# Side-chain substitutions in a minibinder against an Oscillospiraceae peptidase-domain protein

The site examined here combines exposed backbone, which needs hydrogen-bond partners, with an aromatic and aliphatic patch that needs shielding from water. A binder has to satisfy both while accommodating the polar residues at the rim. The target was a peptidase S24/S26A/S26B/S26C domain-containing protein from Oscillospiraceae, and the binder was a 63-residue miniprotein. All structures and effects below were computed, not measured, and real binding may differ.

Target sequence: MSELISPAEFVAVMQESLDRGQEFIFTPSGNSMLPMLDGKHDKVTFSKKPDQLKRYDVAFYVRRKTDQLVLHRMIGFTKDGAYIFCGDNQYSYEYGVGDDDVLAIMTAFTHNGKTYSVNDLSYRFYVRRLMLKKRLRRLCRRLYHQLFDRKQ

Starting binder sequence: MRYGNLEVDNIFIFPIPKEVRDDPNAYGIIILEVDGQFYKKRPDKDNLDKALEELVREVEARR

The predicted pose of the binder on its target:
Amino acid sequence: MSELISPAEFVAVMQESLDRGQEFIFTPSGNSMLPMLDGKHDKVTFSKKPDQLKRYDVAFYVRRKTDQLVLHRMIGFTKDGAYIFCGDNQYSYEYGVGDDDVLAIMTAFTHNGKTYSVNDLSYRFYVRRLMLKKRLRRLCRRLYHQLFDRKQ
Amino acid sequence: MRYGNLEVDNIFIFPIPKEVRDDPNAYGIIILEVDGQFYKKRPDKDNLDKALEELVREVEARR
Repeated sequence: MSELISPAEFVAVMQESLDRGQEFIFTPSGNSMLPMLDGKHDKVTFSKKPDQLKRYDVAFYVRRKTDQLVLHRMIGFTKDGAYIFCGDNQYSYEYGVGDDDVLAIMTAFTHNGKTYSVNDLSYRFYVRRLMLKKRLRRLCRRLYHQLFDRKQ
Repeated sequence: MRYGNLEVDNIFIFPIPKEVRDDPNAYGIIILEVDGQFYKKRPDKDNLDKALEELVREVEARR
């Protein structure tokens, strides 16, 4: 028989597992990490986070404004040392995520029925290509607004 | 995710730890998040798919 548990009990289960060196599996439902993760079909393996995330790590964190659990990519740091996150299929940056808000780090995932490690060269290439594409898009948008958005 | 009339927000699977996999008393955990509420079930060791189906049905029946 199923048991209803509090959010605090859920976090305790997760932290106990991670503190023992266990991994857990999460099935994403959304499309914010396309094309890497197809919601409903792909799975993510989460492991204990490092002392500090590295650029382009994918992490599981709590969005404090909404208390929602979020899976996005860390793309940089603010001046104050907080993390900046963005979904692979999104363009808007989320600022102000603290290290204490991060619950776990992705170490493996599935894509089209195959399992990949974050250490795979194909994955590293995907990340480089994705981030270059996003940087170019941001530059193009800045130039467009500078040159053409004069009739506001 | 939609399972029948139930919109499941997140599914979490905590497998049996490798070092105790052969222990008959060891168990895994499946947790569903639905509308900010968390529902936990202890699966039979070899039947995670069945446990997930049962958990979804039990949660749907509560709502």

In the starting model, the binder's second strand paired with the target backbone at Ile25 and Thr27, and its fourth strand paired at Glu3 and Ile5. Binder Phe12, Phe14 and Phe38 covered the hydrophobic patch. Each mutant was built from and compared with the template, the best design up to that point.

## V20K

The V20K mutant was predicted to perform like the template. Binder position 20 lies in a loop, and neither valine nor lysine made steady contact with the target. Binder Phe12 lost its contact with target Leu69, apparently at no cost.

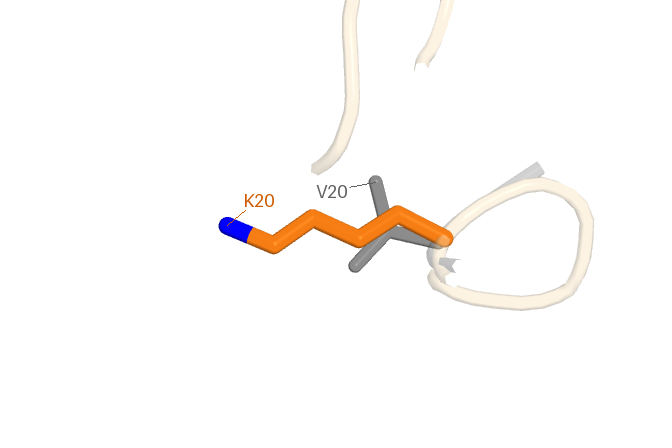
V20K, with no target residue near enough to draw; close-ups show old side chains in gray, new ones in orange and target residues in blue. These views use one predicted model apiece and draw its polar contacts as dashes; the discussion ignores those that don't recur across predictions.

## F14N and P15E

In predicted binding, F14N with P15E was a step backward. On the binder's second strand, Phe14 had packed against target Val13, Met14, Ser17 and Phe24. Asn14 kept only Phe24 and added a hydrogen bond to the target Glu23 backbone, while Glu15 lost the proline's backbone hydrogen bond to target Gln22. The new polar bond probably could not offset these losses.

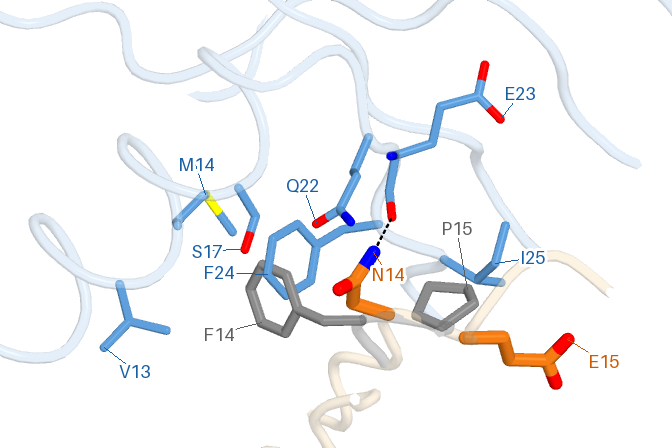
F14N and P15E near target Val13, Met14, Ser17, Gln22, Glu23 and Phe24.

## F38T and R62T

The complex bearing F38T and R62T was predicted to be far looser than the template's. On the fourth strand, binder Thr38 still paired with and packed against target Ile5, but could not reach Pro7, Phe10 or Leu69. In the binder's helix, Thr62 lost the arginine's hydrogen bonds to target Ser2. Uncovering the hydrophobic patch is a plausible cause, although neither substitution was tested alone.

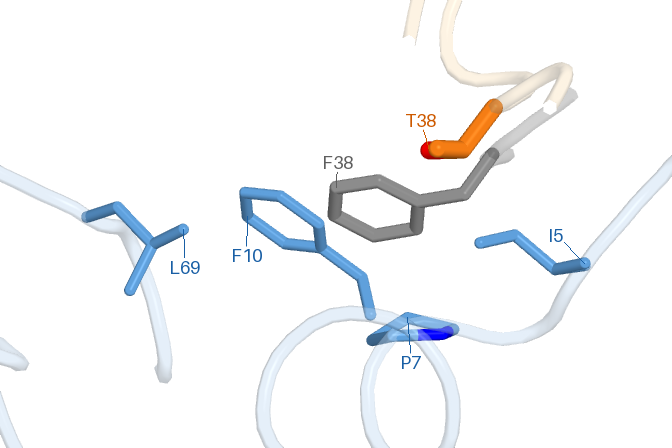
F38T beside target Ile5, Pro7, Phe10 and Leu69.

## E33W and Q37Y

With E33W and Q37Y, the modelled binder performed on a par with the template. Binder Glu33, on the third strand, had only grazed target Leu69, and tryptophan found no stable contact. On the fourth strand, Tyr37 lay against target Leu4 as glutamine had. The larger rings thus engaged no new partners.

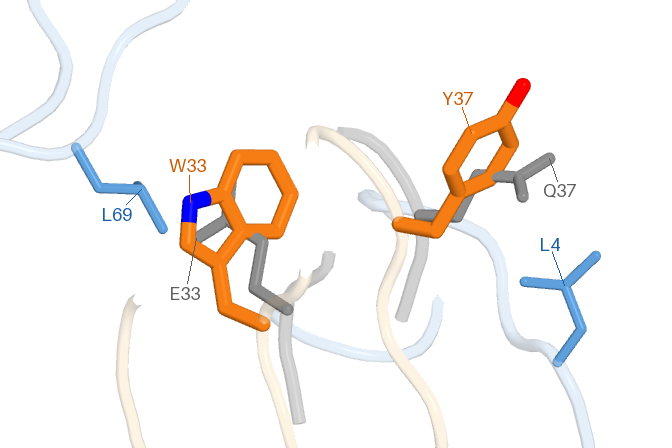
Q37Y and E33W with target Leu4 and Leu69.

## F14Y and P15R

For expected binding, F14Y with P15R was a large step backward. The mutant could not be placed reliably on the target, so its contacts are unknown. A hydroxyl may be costly in the largely nonpolar recess of binder Phe14, or replacing Pro15 may have disturbed the end of the strand.

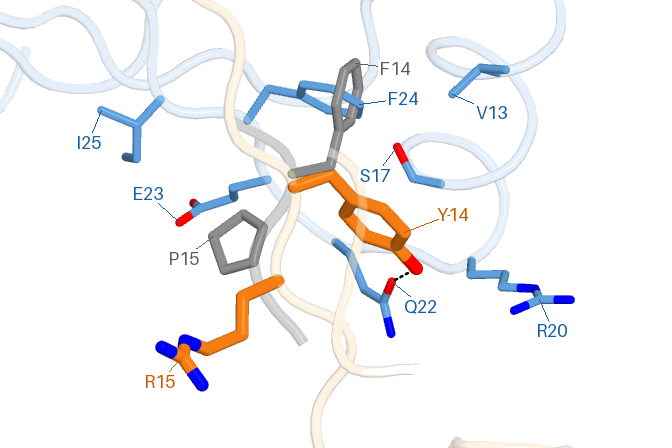
F14Y and P15R with target Val13, Ser17, Arg20, Gln22 and Phe24.

## N10L and Y39S

Combining N10L and Y39S gave a complex predicted to be looser than the template's. On the second strand, binder Leu10 kept the asparagine's contact with target Phe26 and added Leu69. On the fourth, Ser39 only brushed target Glu3 and Leu4, where tyrosine had packed against Leu4. Binder Gln37 also left that leucine, whose exposure may have outweighed the added contact.

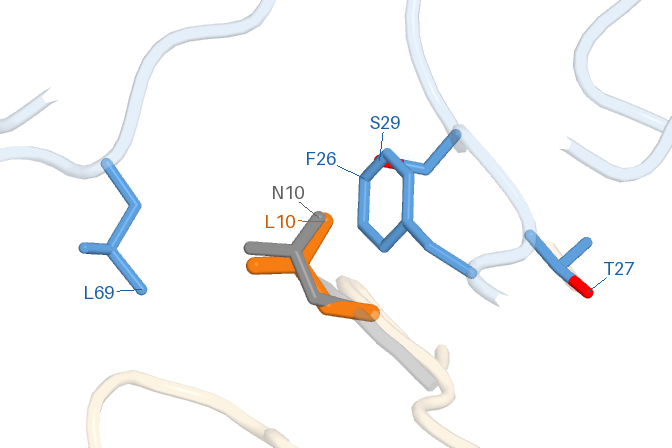
N10L near target Phe26, Thr27, Ser29 and Leu69.

## R62M

The R62M mutant was computed to match the template. Methionine rested against target Ser2 in place of the arginine's hydrogen bonds. Those bonds therefore seemed dispensable, perhaps because binder Glu58 also bonded to that serine. By inference, the earlier double mutant suffered more from F38T than from losing Arg62.

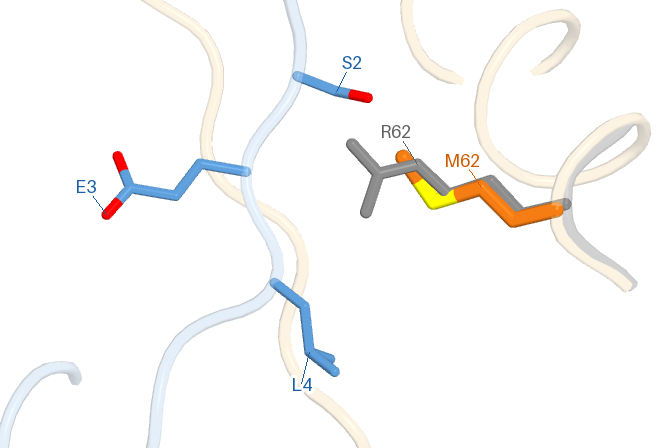
R62M beside target Ser2, Glu3 and Leu4.

## N10Q and I31A

In modelled binding, N10Q with I31A was a setback. Binder Gln10 still met target Phe26, and Ala31, on the third strand, still met target Phe10. Binder Phe14 shifted from target Val13 toward Phe10. Alanine may have filled the space less well than isoleucine, but the contacts did not settle the cause.

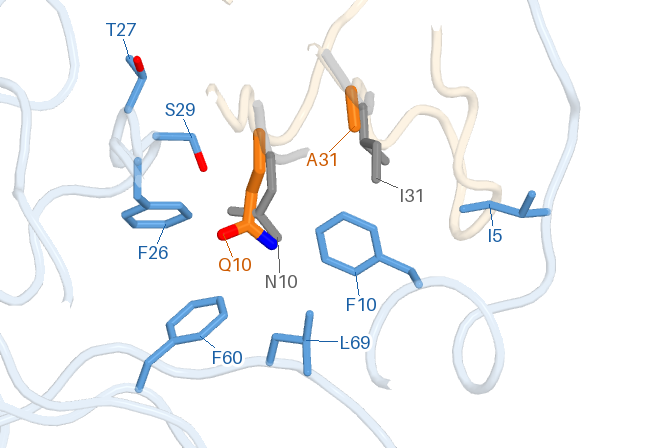
N10Q and I31A with target Ile5, Phe10, Phe26 and Leu69.

## F12M

The complex with F12M was expected to be looser than with the template. Binder Phe12, on the second strand, had sat among target Phe10, Phe24, Phe26, Phe60 and Leu69. Methionine no longer reached Phe60 or Leu69, and binder Phe14 lost target Val13. Since the Leu69 contact had proved expendable, this aromatic pocket probably prefers a flat, rigid ring extending to Phe60.

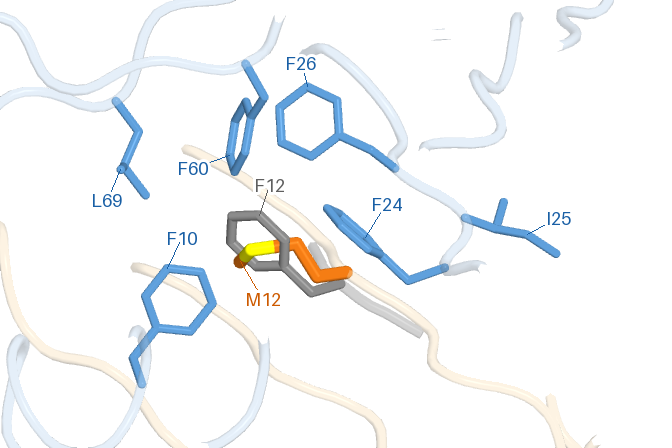
F12M among target Phe10, Phe24, Phe26, Phe60 and Leu69.

## I11A and F38W

The mutant carrying I11A and F38W was predicted to equal the template. On the second strand, binder Ala11 preserved the backbone pairing with target Thr27, which requires no particular side chain. Trp38 kept the pairing with target Ile5 and covered Ile5, Pro7, Phe10 and Leu69, suggesting that either large aromatic residue suits this patch.

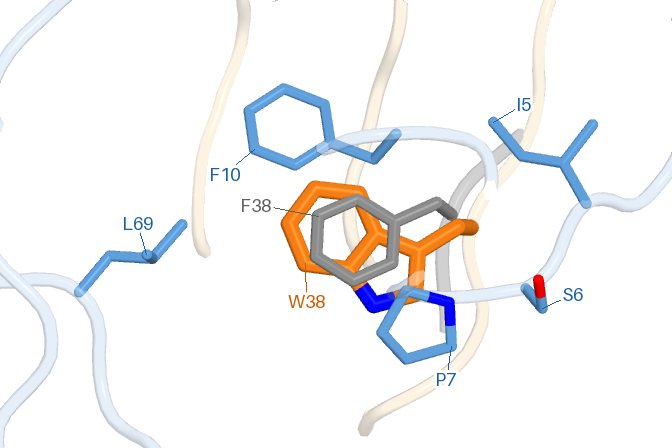
F38W against target Ile5, Pro7, Phe10 and Leu69.

## P15M and Q37E

In predicted affinity, P15M with Q37E was a loss relative to the template. Binder Met15 gave up the backbone hydrogen bond to target Gln22 and only skimmed Glu23 and Ile25, whereas Glu37 stayed against target Leu4. Every mutant lacking Pro15 fared worse, hinting that its rigidity helps, although each carried a second substitution.

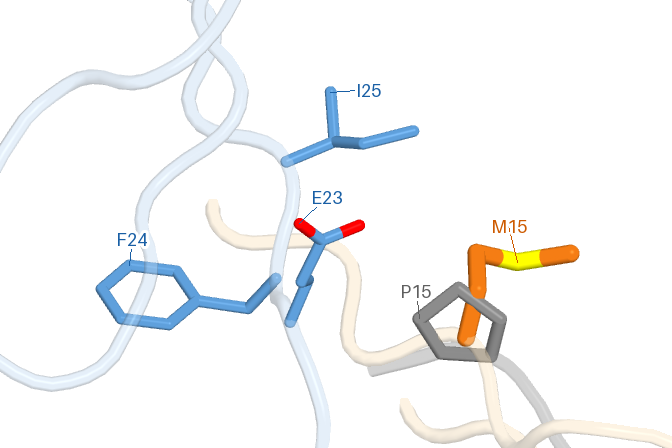
P15M near target Glu23, Phe24 and Ile25.

## K40D and E58K

With K40D and E58K, the complex was predicted to be much looser, and no trustworthy binding arrangement emerged. Binder Lys40, on the fourth strand, had formed a salt bridge with target Glu3, and Glu58, in the helix, had hydrogen-bonded to target Ser2. Reversing both charges could have introduced repulsion from Glu3 while removing an acceptor for Ser2.

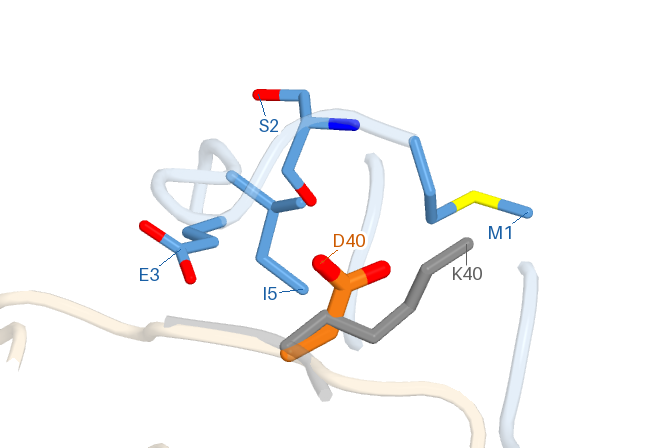
K40D with target Met1, Ser2, Glu3 and Ile5.

## N10W and F12I

The mutant with N10W and F12I underperformed the template in the prediction. Like methionine, binder Ile12 contacted target Phe10, Phe24 and Phe26 but missed Phe60 and Leu69. Binder Trp10 picked up both while keeping Phe26. Covering them from a neighboring position apparently did not replace a ring seated in the pocket.

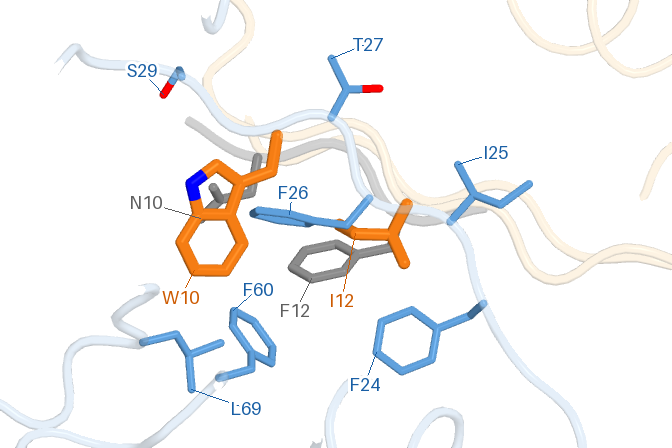
F12I and N10W with target Phe24, Phe26, Phe60 and Leu69.

## F14W

For computed binding, F14W was neither a gain nor a loss. Tryptophan kept the phenylalanine's packing against target Val13, Met14, Ser17 and Phe24, and added a hydrogen bond to Ser17. Elsewhere, the binder lost its packing on target Leu69 and its salt bridge to Glu3. The recess seemed to accept a larger ring without net benefit.

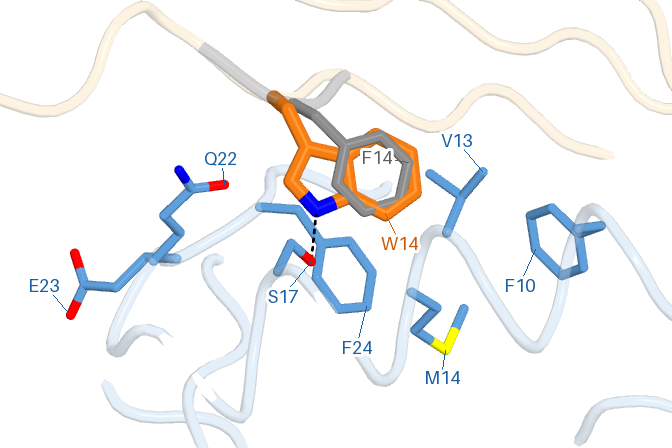
F14W beside target Val13, Met14, Ser17 and Phe24.

## N25D

The complex bearing N25D was predicted to be tighter than the template's. Neither residue at this binder loop position made steady contact with the target. Binder Ile29 gained packing on target Val13, while binder Met1 and Phe12 lost target Ser29 and Leu69, respectively. An indirect effect on the loop is possible, but the contacts did not explain the gain. This mutant became the template.

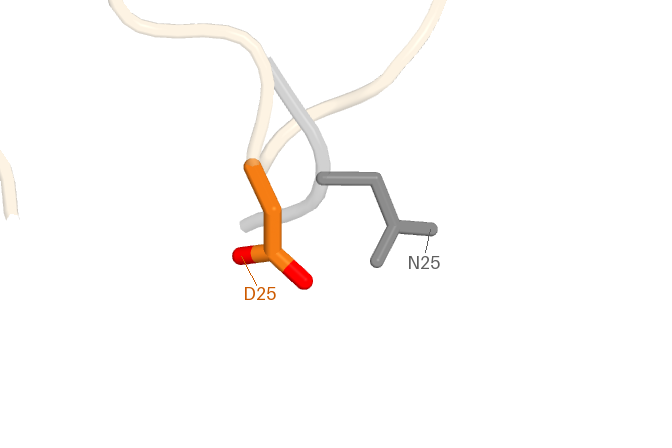
N25D, with no target residue within drawing distance.

## N10S and E33K

The mutant adding N10S and E33K was predicted to outperform the new template. Binder Ser10 kept the contact with target Phe26, and Lys33 lost the glutamate's marginal contact with target Leu69. A smaller side chain or altered surface charge may have helped, but no new contact accounted for the result, and neither substitution was isolated. Both were carried forward with N25D.

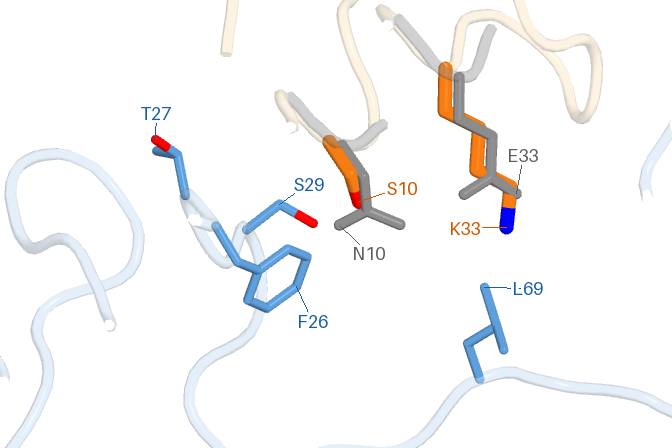
N10S and E33K near target Phe26, Thr27, Ser29 and Leu69.

## M1N and K40D

In expected binding, M1N with K40D fell far behind the template. On the first strand, binder Asn1 lost the methionine's packing on target Thr27. Binder Asp40 kept its backbone pairing with target Glu3 and its contact with Ile5, but placed a negative charge beside Glu3. Repulsion would fit both K40D mutants, though M1N may have contributed here.

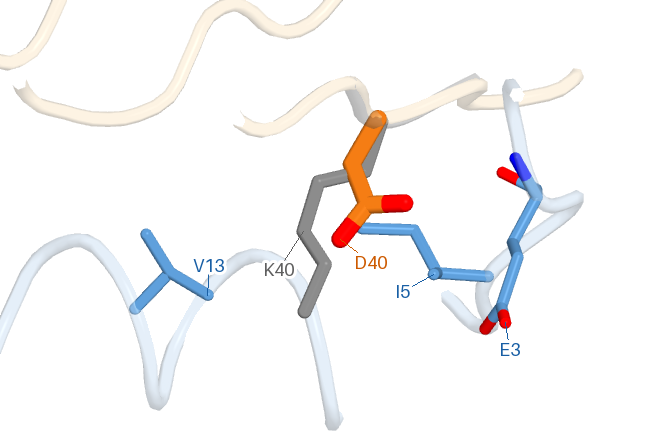
K40D with target Glu3, Ile5 and Val13.

## I13E and K45N

The complex with I13E and K45N was predicted to be no different from the template's. On the second strand, binder Glu13 kept the backbone pairing with target Ile25 and added a salt bridge to target Lys43. Binder loop position 45 had no steady contact before or after. The new ion pair may have only repaid the cost of displacing water.

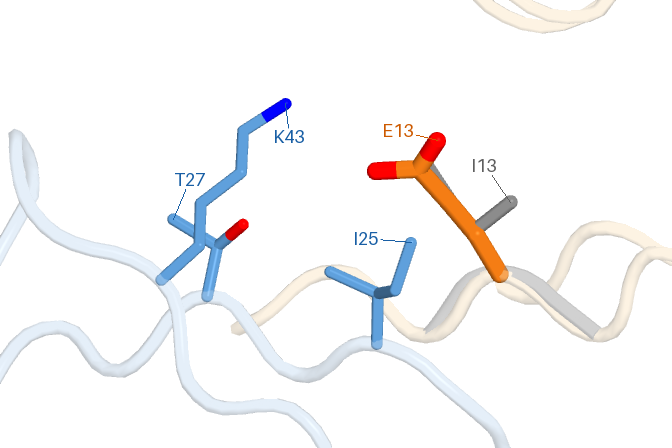
I13E near target Ile25, Thr27 and Lys43.

## K41L

The K41L mutant was computed to underperform the template by a wide margin. On the fourth strand, binder Leu41 packed against target Met1, which lysine had scarcely reached. However, binder Lys40 lost its salt bridge to target Glu3, and binder Ile29 left target Val13. F14W had lost the same bridge without penalty, so these changes explain the drop only partly.

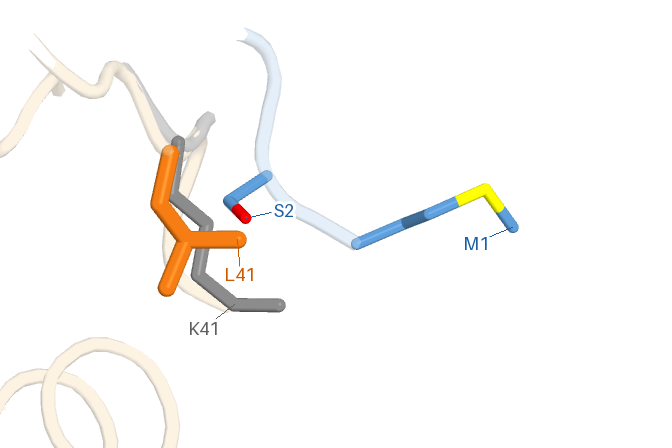
K41L beside target Met1 and Ser2.

## The final design and the target's preferences

The best design carried N10S, N25D and E33K. It was predicted to bind far better than the starting binder, with a confidently modelled interface.

Final binder sequence: MRYGNLEVDSIFIFPIPKEVRDDPDAYGIIILKVDGQFYKKRPDKDNLDKALEELVREVEARR

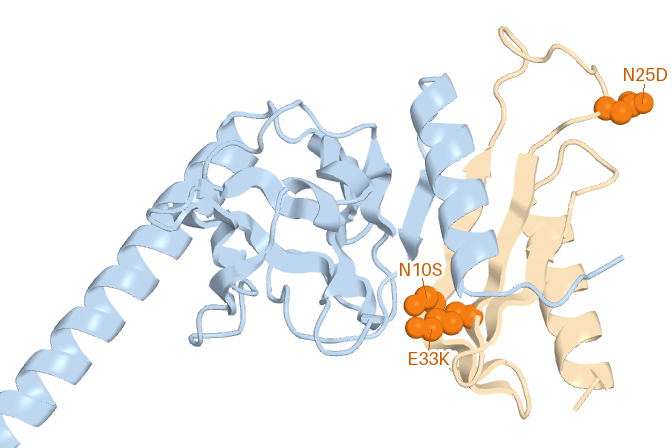
The final complex, with the target in pale blue, the binder in pale orange and side chains that differ from the start as orange spheres.

The predictions favored backbone pairing from binder positions 11 and 13 to target Thr27 and Ile25, and from 38 and 40 to target Ile5 and Glu3. Between these strands, they favored large aromatic side chains: phenylalanine at binder position 12 for the target's aromatic pocket, and phenylalanine or tryptophan at 14 and 38.

At the rim, they favored keeping binder Lys41 and, on evidence from double mutants, Pro15, Ile31, Tyr39 and Lys40. Binder positions 11, 13, 20, 45 and 62 appeared tolerant. Asp25 and the Ser10/Lys33 pair gave the predicted gains, for reasons the contacts left unclear.

The predictions disfavored nonaromatic residues at binder position 12 and leucine at 41. Less certainly, they disfavored small polar residues at 14, 38 or 39, tyrosine at 14 combined with arginine at 15, and an acid facing target Glu3. An added hydrogen bond, salt bridge or hydrophobic contact did not reliably improve predicted binding.